Nanobody designs against helicase A859L from Clostridium

Target sequence: MNNKNGTVYFILDTTANLVKIGFTRNLKKRFKQLETSNCNLKLIYIIDNCNMDSEWSLHNYFSLDRVKGEWFKYDIPIKEWIKRDKIKKEYFKKAKNVI

Starting nanobody, numbered sequentially along the chain: QVQLVESGGGLVQAGDSLRLSCAASGRTSSRYIIGWFRQALGKEREFVAVINVNNGSTYYTDSVKGRFTISRDNAKNTVYLQMNSLKPEDTAVYYCARYDLIEPIMSFTESGFQYWGQGTQVTVSS

In silico complex, binder last:
């Protein structure tokens, strides 16, 4: 069964200006593991309630910016998508609070 | 207008192979994915496999991995589902579906895809 109890994460390598789009069921542990070997990492976005379908879909949506493996250029397509996704979540949150 | 036409279904015995075709026409976007779904009698329509038509990337549900292969022929605007080692539990109506990549699709469910064919019946006898 594809349960949606995982998290898609966007992690920026600030030196390389690349974003890793990955999937985990334990974000705290995953980020700590990644930081052990690379101190230039910054968690810039997350999406909860995901599964592996979500990761595959995001990798394919951003495929034109792929550099290597799970790493993508941190450029306008990803930056603008994150902005749009944040705005969408804020609208749903505000609409729920006003009602 | 987007149109999808499935073909290649039929009655086969367990262990046999079949190849389904999904012929696509119409253009609404340059980037899209094509998926196969199936619906057994009395059950909900379920995801089987998907391909990105631009880069050939594929993804499969666990129950068909290693037995089914999704592929495409860009010159013919056709997506194929090669089904090997068929089992009685593969018996279903198989649907071709399309999703235009305006936004990422966050799960492969019936409600997520925009365009559908009429379906083709696959029956696997024991």
């Amino acid at each position: 069964m594809n349960n949606k109890n995982g998290t898609v994460y966007f992690i920026l390598d600030t030196t390389a200006n690349l974003v890793k789009i990955g999937f985990t069921r334990n974000l705290k542990k995953r980020f700590k593991q990644l930081e052990t070997s690379n101190c230039n990492l910054k968690l810039i976005y997350i999406i909860d309630n995901c599964n592996m379908d979500s990761e595959w879909s995001l990798h394919n949506y951003f495929s034109l910016d792929r550099v290597k493996g799970e790493w993508f250029k941190y450029d306008i397509p990803i930056k603008e998508w994150i902005k749009r996704d944040k705005i969408k979540k804020e609208y749903f949150k505000k609409a729920k609070n006003v009602i | 207008q987007v149109q999808l036409v499935e073909s290649g279904g039929g009655l086969v015995q367990a262990g046999d192979s079949l190849r389904l075709s999904c012929a696509a026409s119409g253009r609404t976007s340059s980037r899209y994915i094509i998926g196969w779904f199936r619906q057994a009698l009395g059950k909900e329509r379920e995801f089987v496999a998907v391909i990105n038509v631009n880069n050939g990337s594929t993804y499969y549900t666990d129950s068909v991995k290693g037995r089914f292969t999704i592929s495409r022929d860009n010159a013919k605007n056709t997506v194929y589902l090669q089904m090997n080692s068929l089992k009685p539990e593969d018996t279903a109506v198989y649907y071709c579906a399309r999703y235009d990549l305006i936004e990422p699709i966050m799960s492969f469910t019936e409600s997520g895809f925009q365009y559908w064919g009429q379906g083709t019946q696959v029956t696997v006898s024991s």

Every structure and effect on binding described here comes from computation, not experiment.

What does the replacement I105D, in the nanobody's CDR3, do to the starting design?

Result: Predicted affinity decreases sharply. Binder I105 makes a backbone hydrogen bond to target S57, whereas the variant cannot be placed reliably on the target. Aspartate has the same backbone groups, so the cost may lie in bringing a charge into the interface.

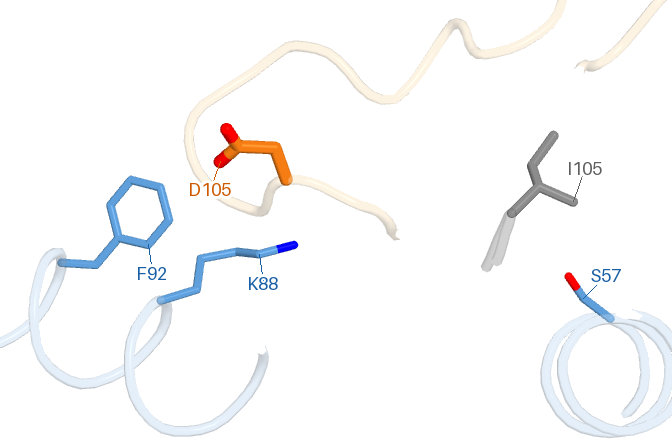
I105D laid onto the earlier pose near target S57, K88 and F92, with the old side chain gray, the new one orange and target residues blue. The close-ups each come from a single predicted structure, whose polar contacts are dashed; the text goes by what most predictions agree on, which may be fewer bonds.

How does the starting design fare with S57A/L101Y/F108H, spanning CDR2 and CDR3?

Result: It is predicted to bind much worse. Originally, binder S57 hydrogen-bonds to target W56, binder L101 grazes target Y61, and binder F108 rests against target D53 and W56. The new binding mode is uncertain. Losing a hydroxyl, adding bulk or making the ring more polar could each contribute.

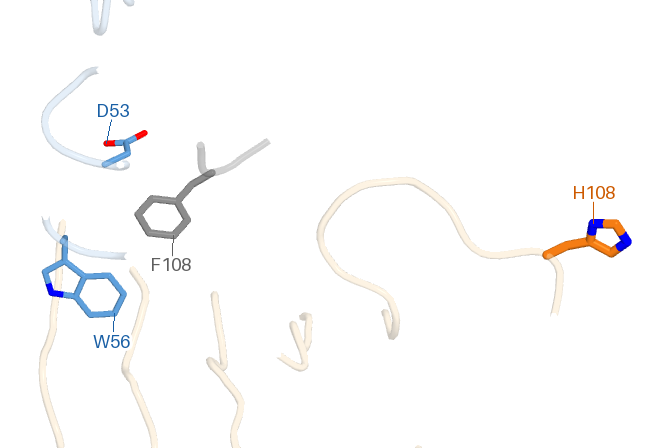
F108H laid onto the earlier pose beside target D53 and W56.

What happens with S57I/E103M?

Result: The pair is predicted to be deleterious, and no dependable pose emerges. Hydrophobic side chains cannot reproduce the hydrogen bond from binder S57 to target W56, or the bonds of binder E103 in CDR3: a hydrogen bond to target W81 and a salt bridge with target R84. Which loss matters more is unresolved.

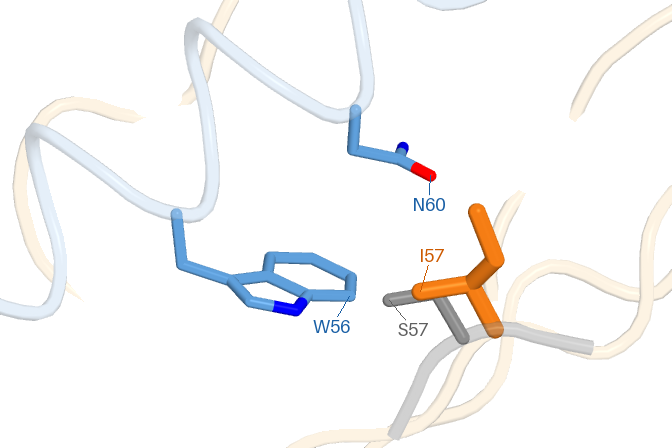
S57I with target W56 and N60.

What is the effect of P104A in CDR3?

Result: Predicted affinity falls steeply. Binder P104 nestles against target L58, Y61 and W81, while the alanine variant has no clear placement. Proline probably both fills this hydrophobic patch and holds the loop in shape, and the smaller, more flexible alanine would do less of each.

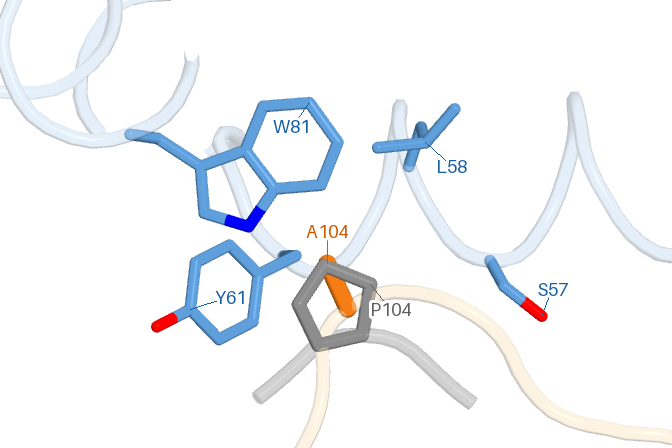
P104A with target S57, L58, Y61 and W81.

How does M106V, also in CDR3, compare?

Result: It is predicted to be neutral. Binder M106 contacts target I47, S54 and L58, with a backbone hydrogen bond to S54, while the shorter valine only brushes target D53 and S57. Binder E103 also loses its bond to target W81, and binder N52 gains packing against target N60. The contacts do not readily explain why these losses cost so little.

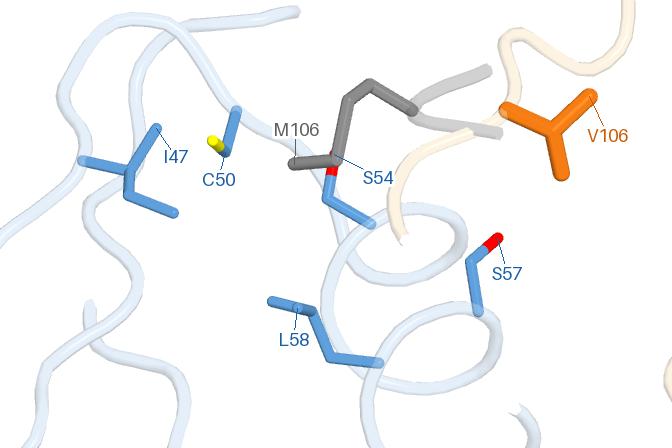
M106V with target I47, C50, S54, S57 and L58.

What follows from N55S/E103V/I105P?

Result: This design is predicted to bind worse, with its pose in doubt. The original residues bond to target N60 (binder N55, in CDR2), target W81 and R84 (binder E103) and target S57 (the backbone of binder I105). Serine shortens the reach, valine removes a charge and proline constrains the loop, but their effects cannot be separated here.

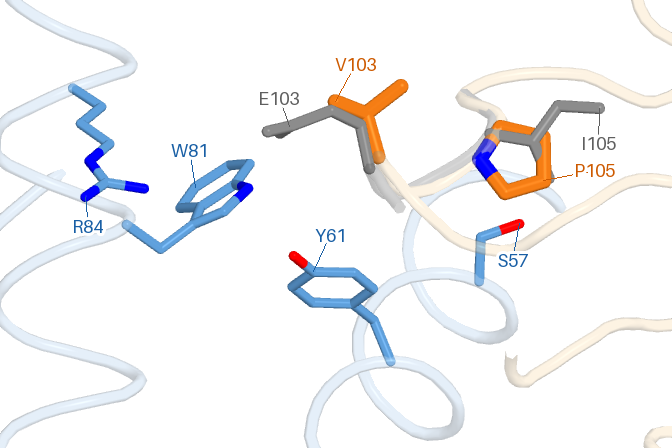
I105P and E103V with target S57, Y61, W81 and R84.

What about I102T/E103K/G112K, all in CDR3?

Result: Predicted affinity is essentially unchanged. Binder position 102 loses its backbone hydrogen bond to target Y61 and position 103 its bonds to target W81 and R84, leaving both just skimming Y61. Position 112 has no lasting contact either way.

Binder Y59 also loses a hydrogen bond to target D53, but binder R31 gains packing against target L64, and binder N52 against target W56 and N60. These gains may compensate, and the salt bridge appears dispensable in this combination.

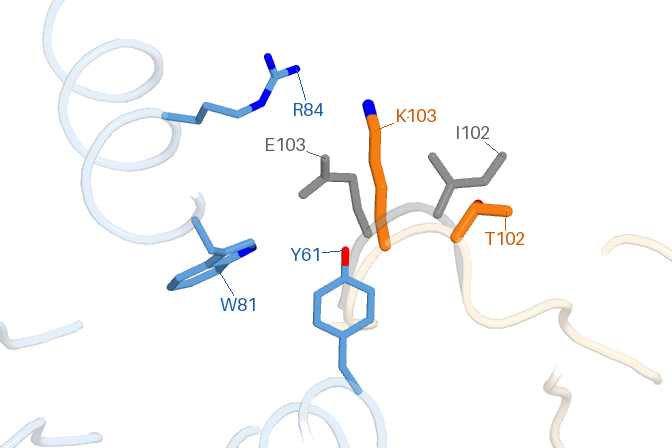
E103K and I102T with target Y61, W81 and R84.

How does the starting design respond to Y59W/G112E?

Result: Predicted affinity increases, making this the best design so far. In CDR2, binder W59 retains the tyrosine's packing against target M52, D53 and W56 and its hydrogen bond to D53. Binder E112, like the glycine, makes no persistent contact. The larger indole may cover the patch better, though neither replacement is tested alone.

Elsewhere, binder N52 gains packing against target N60. Binder I33 and M106 lose packing against target W56 and S54 respectively, and binder R31 loses its bond to the target N60 backbone.

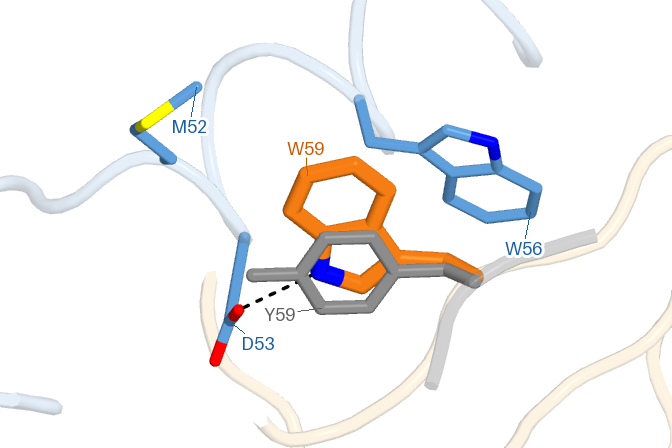
Y59W with target M52, D53 and W56.

What does adding I33L/T58A/E103D to that design do?

Result: The combination is predicted to be beneficial and becomes the best design so far. In CDR1, binder L33 lightly touches target W56 and N60, where isoleucine grazed only N60. In CDR2, binder A58 keeps the backbone hydrogen bond to target W56, which needs no threonine hydroxyl. Binder D103 preserves the salt bridge to target R84 with a shorter side chain. Such similar contacts do not reveal the source of the gain.

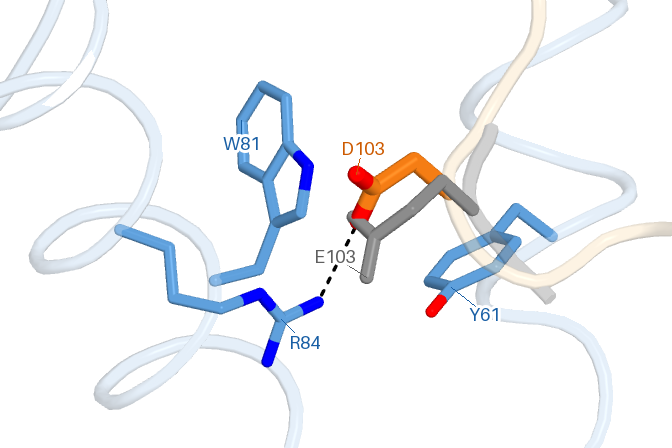
E103D with target Y61, W81 and R84.

With those five replacements in place, what is the effect of F108I?

Result: The design is predicted to bind far worse. Binder I108 still lies against target D53 and W56, as phenylalanine does, so the contact partners alone do not explain the drop. A flat aromatic ring probably fits beside the target's tryptophan better than a branched aliphatic chain.

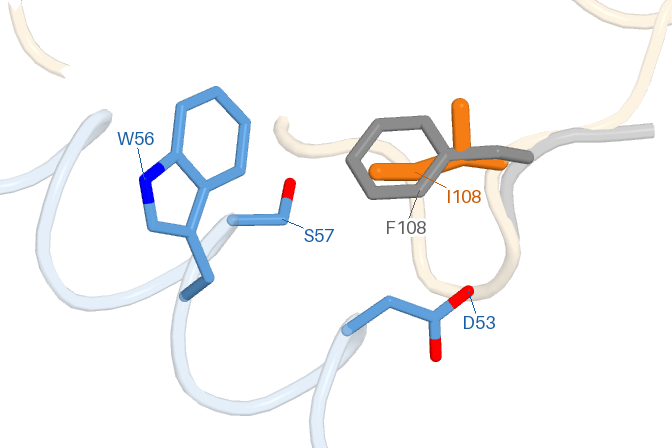
F108I with target D53, W56 and S57.

How does the best design so far fare with R31L/I105V?

Result: The pair is predicted to be strongly deleterious and leaves the pose uncertain. Binder R31 in CDR1 hydrogen-bonds to the backbone of target Y61, which a leucine side chain cannot do. Valine trims binder I105, whose backbone bonds to target S57. The arginine is a plausible cause, but either replacement could be responsible.

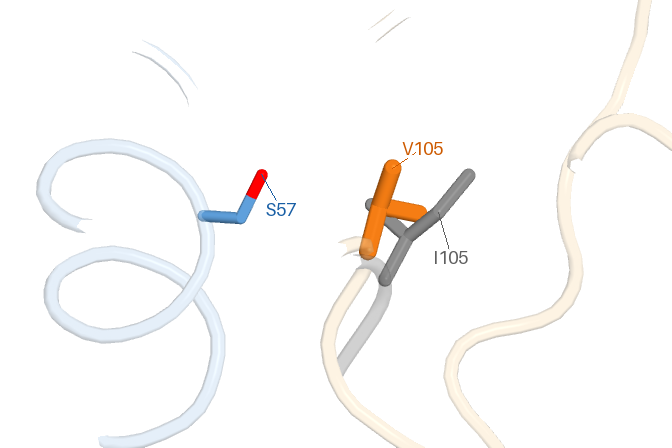
I105V with target S57.

What happens with P104V/F108D?

Result: A large decrease in affinity is predicted, without a trustworthy pose. Valine replaces the binder's rigid ring against target L58, Y61 and W81. Aspartate replaces its aromatic ring against target D53 and W56, and might be repelled by D53. Both positions have proved sensitive individually, so both may contribute.

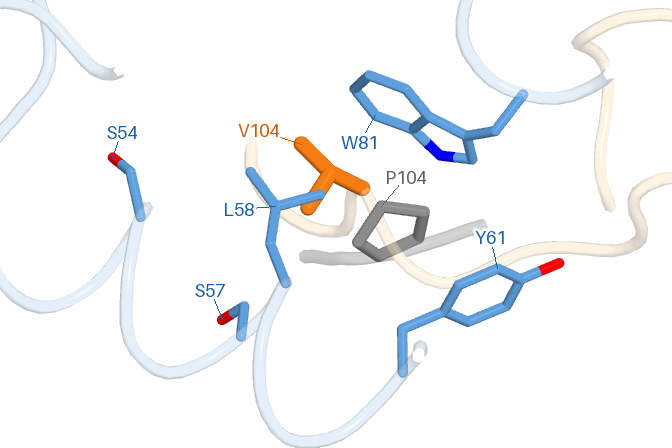
P104V with target S54, S57, L58, Y61 and W81.

What does I105W do?

Result: Predicted binding is much weaker. The backbone bond from binder I105 to target S57 gives way to an unresolved binding mode. Both tryptophan and aspartate fare badly here, which suggests that this spot accommodates neither bulk nor a negative charge.

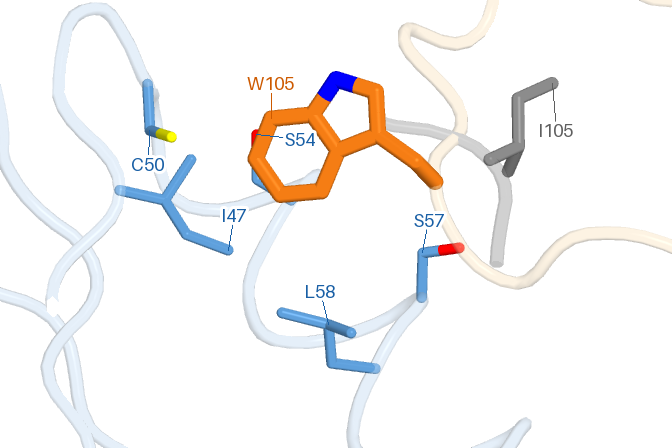
I105W with target I47, C50, S54, S57 and L58.

How does I102P compare with the best design so far?

Result: Predicted affinity decreases. Binder P102 keeps the backbone hydrogen bond to target Y61, so the contacts offer no explanation. Proline may strain this part of CDR3.

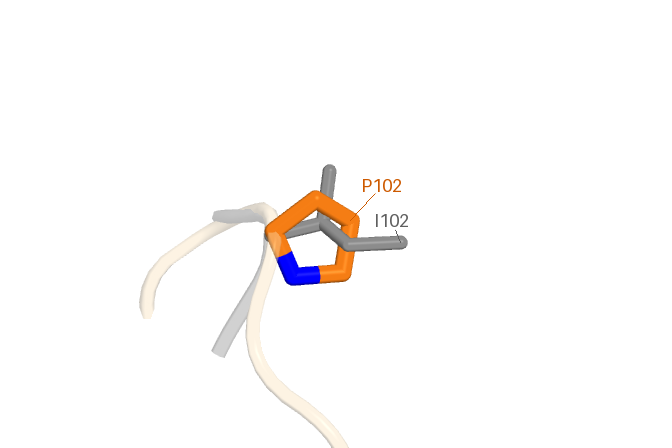
Close-up of I102P, with no target residue near enough to be drawn.

What is the outcome of D103N/P104M/F108H?

Result: The design is predicted to bind far worse and cannot be positioned with confidence. Asparagine removes the binder charge paired with target R84, methionine puts a flexible chain where proline meets target L58, Y61 and W81, and histidine alters the ring against target D53 and W56. Since an earlier design tolerates losing the salt bridge, positions 104 and 108 are the likelier causes.

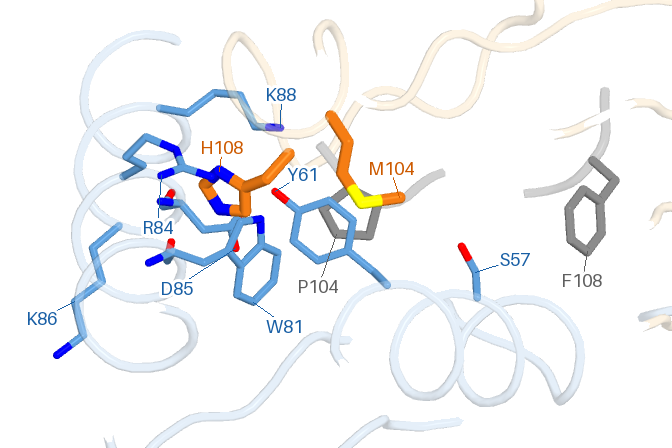
P104M and F108H laid onto the earlier pose, with target residues including S57, Y61, W81 and R84.

What does I105P do to the best design so far?

Result: It is predicted to bind better, and the replacement is kept. Binder P105 retains the backbone hydrogen bond to target S57 and now also packs against that residue. Proline has no amide hydrogen, so the bond presumably uses its carbonyl, while the compact ring may stiffen the loop beside binder P104. The earlier loss with N55S/E103V/I105P may therefore reflect the other two replacements or the different background.

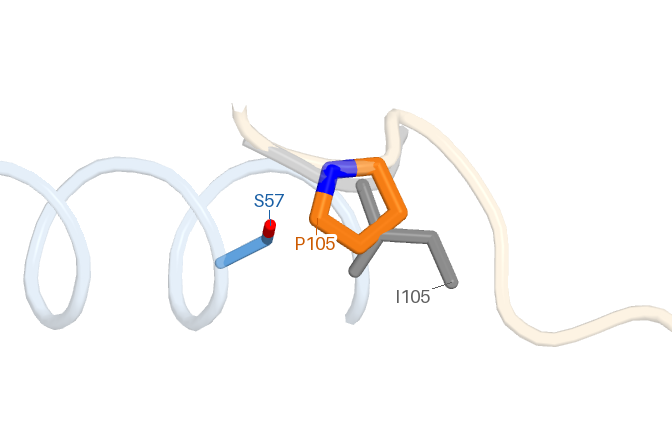
I105P with target S57.

The best design overall carries I33L/T58A/Y59W/E103D/I105P/G112E. It has a confidently modelled interface and is predicted to bind far better than the starting nanobody.

Final sequence: QVQLVESGGGLVQAGDSLRLSCAASGRTSSRYLIGWFRQALGKEREFVAVINVNNGSAWYTDSVKGRFTISRDNAKNTVYLQMNSLKPEDTAVYYCARYDLIDPPMSFTESEFQYWGQGTQVTVSS

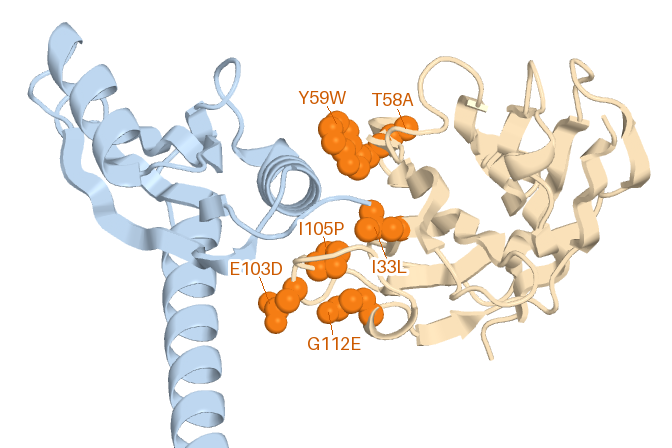
The final complex, with the target pale blue, the binder pale orange and the side chains that differ from the start as orange spheres.

The predictions favor a binder that covers the target's helical surface from M52 to Y61 with well-fitted rings. Binder F108 and W59 meet target D53 and W56, and binder P104 sits against target L58, Y61 and W81. Proline is the preferred residue among those tried at binder position 105, against target S57. Binder M106 reaches target I47 and L58, although valine is tolerated in the starting design.

Polar contacts complete the modelled interface: binder N52 and N55 bond to target N60, binder R31 to the target Y61 backbone, and the binder backbone at 58, 102, 105 and 106 to target W56, Y61, S57 and S54 respectively. An acidic residue at binder position 103 suits target R84, though it does not appear essential.

The predictions argue against replacing binder P104 or F108, putting aspartate or tryptophan at 105, or placing proline at 102. Designs that strip the polar side chain from binder R31 or S57, or shorten binder N55, also fare worse, but each includes other replacements, so that evidence is weaker.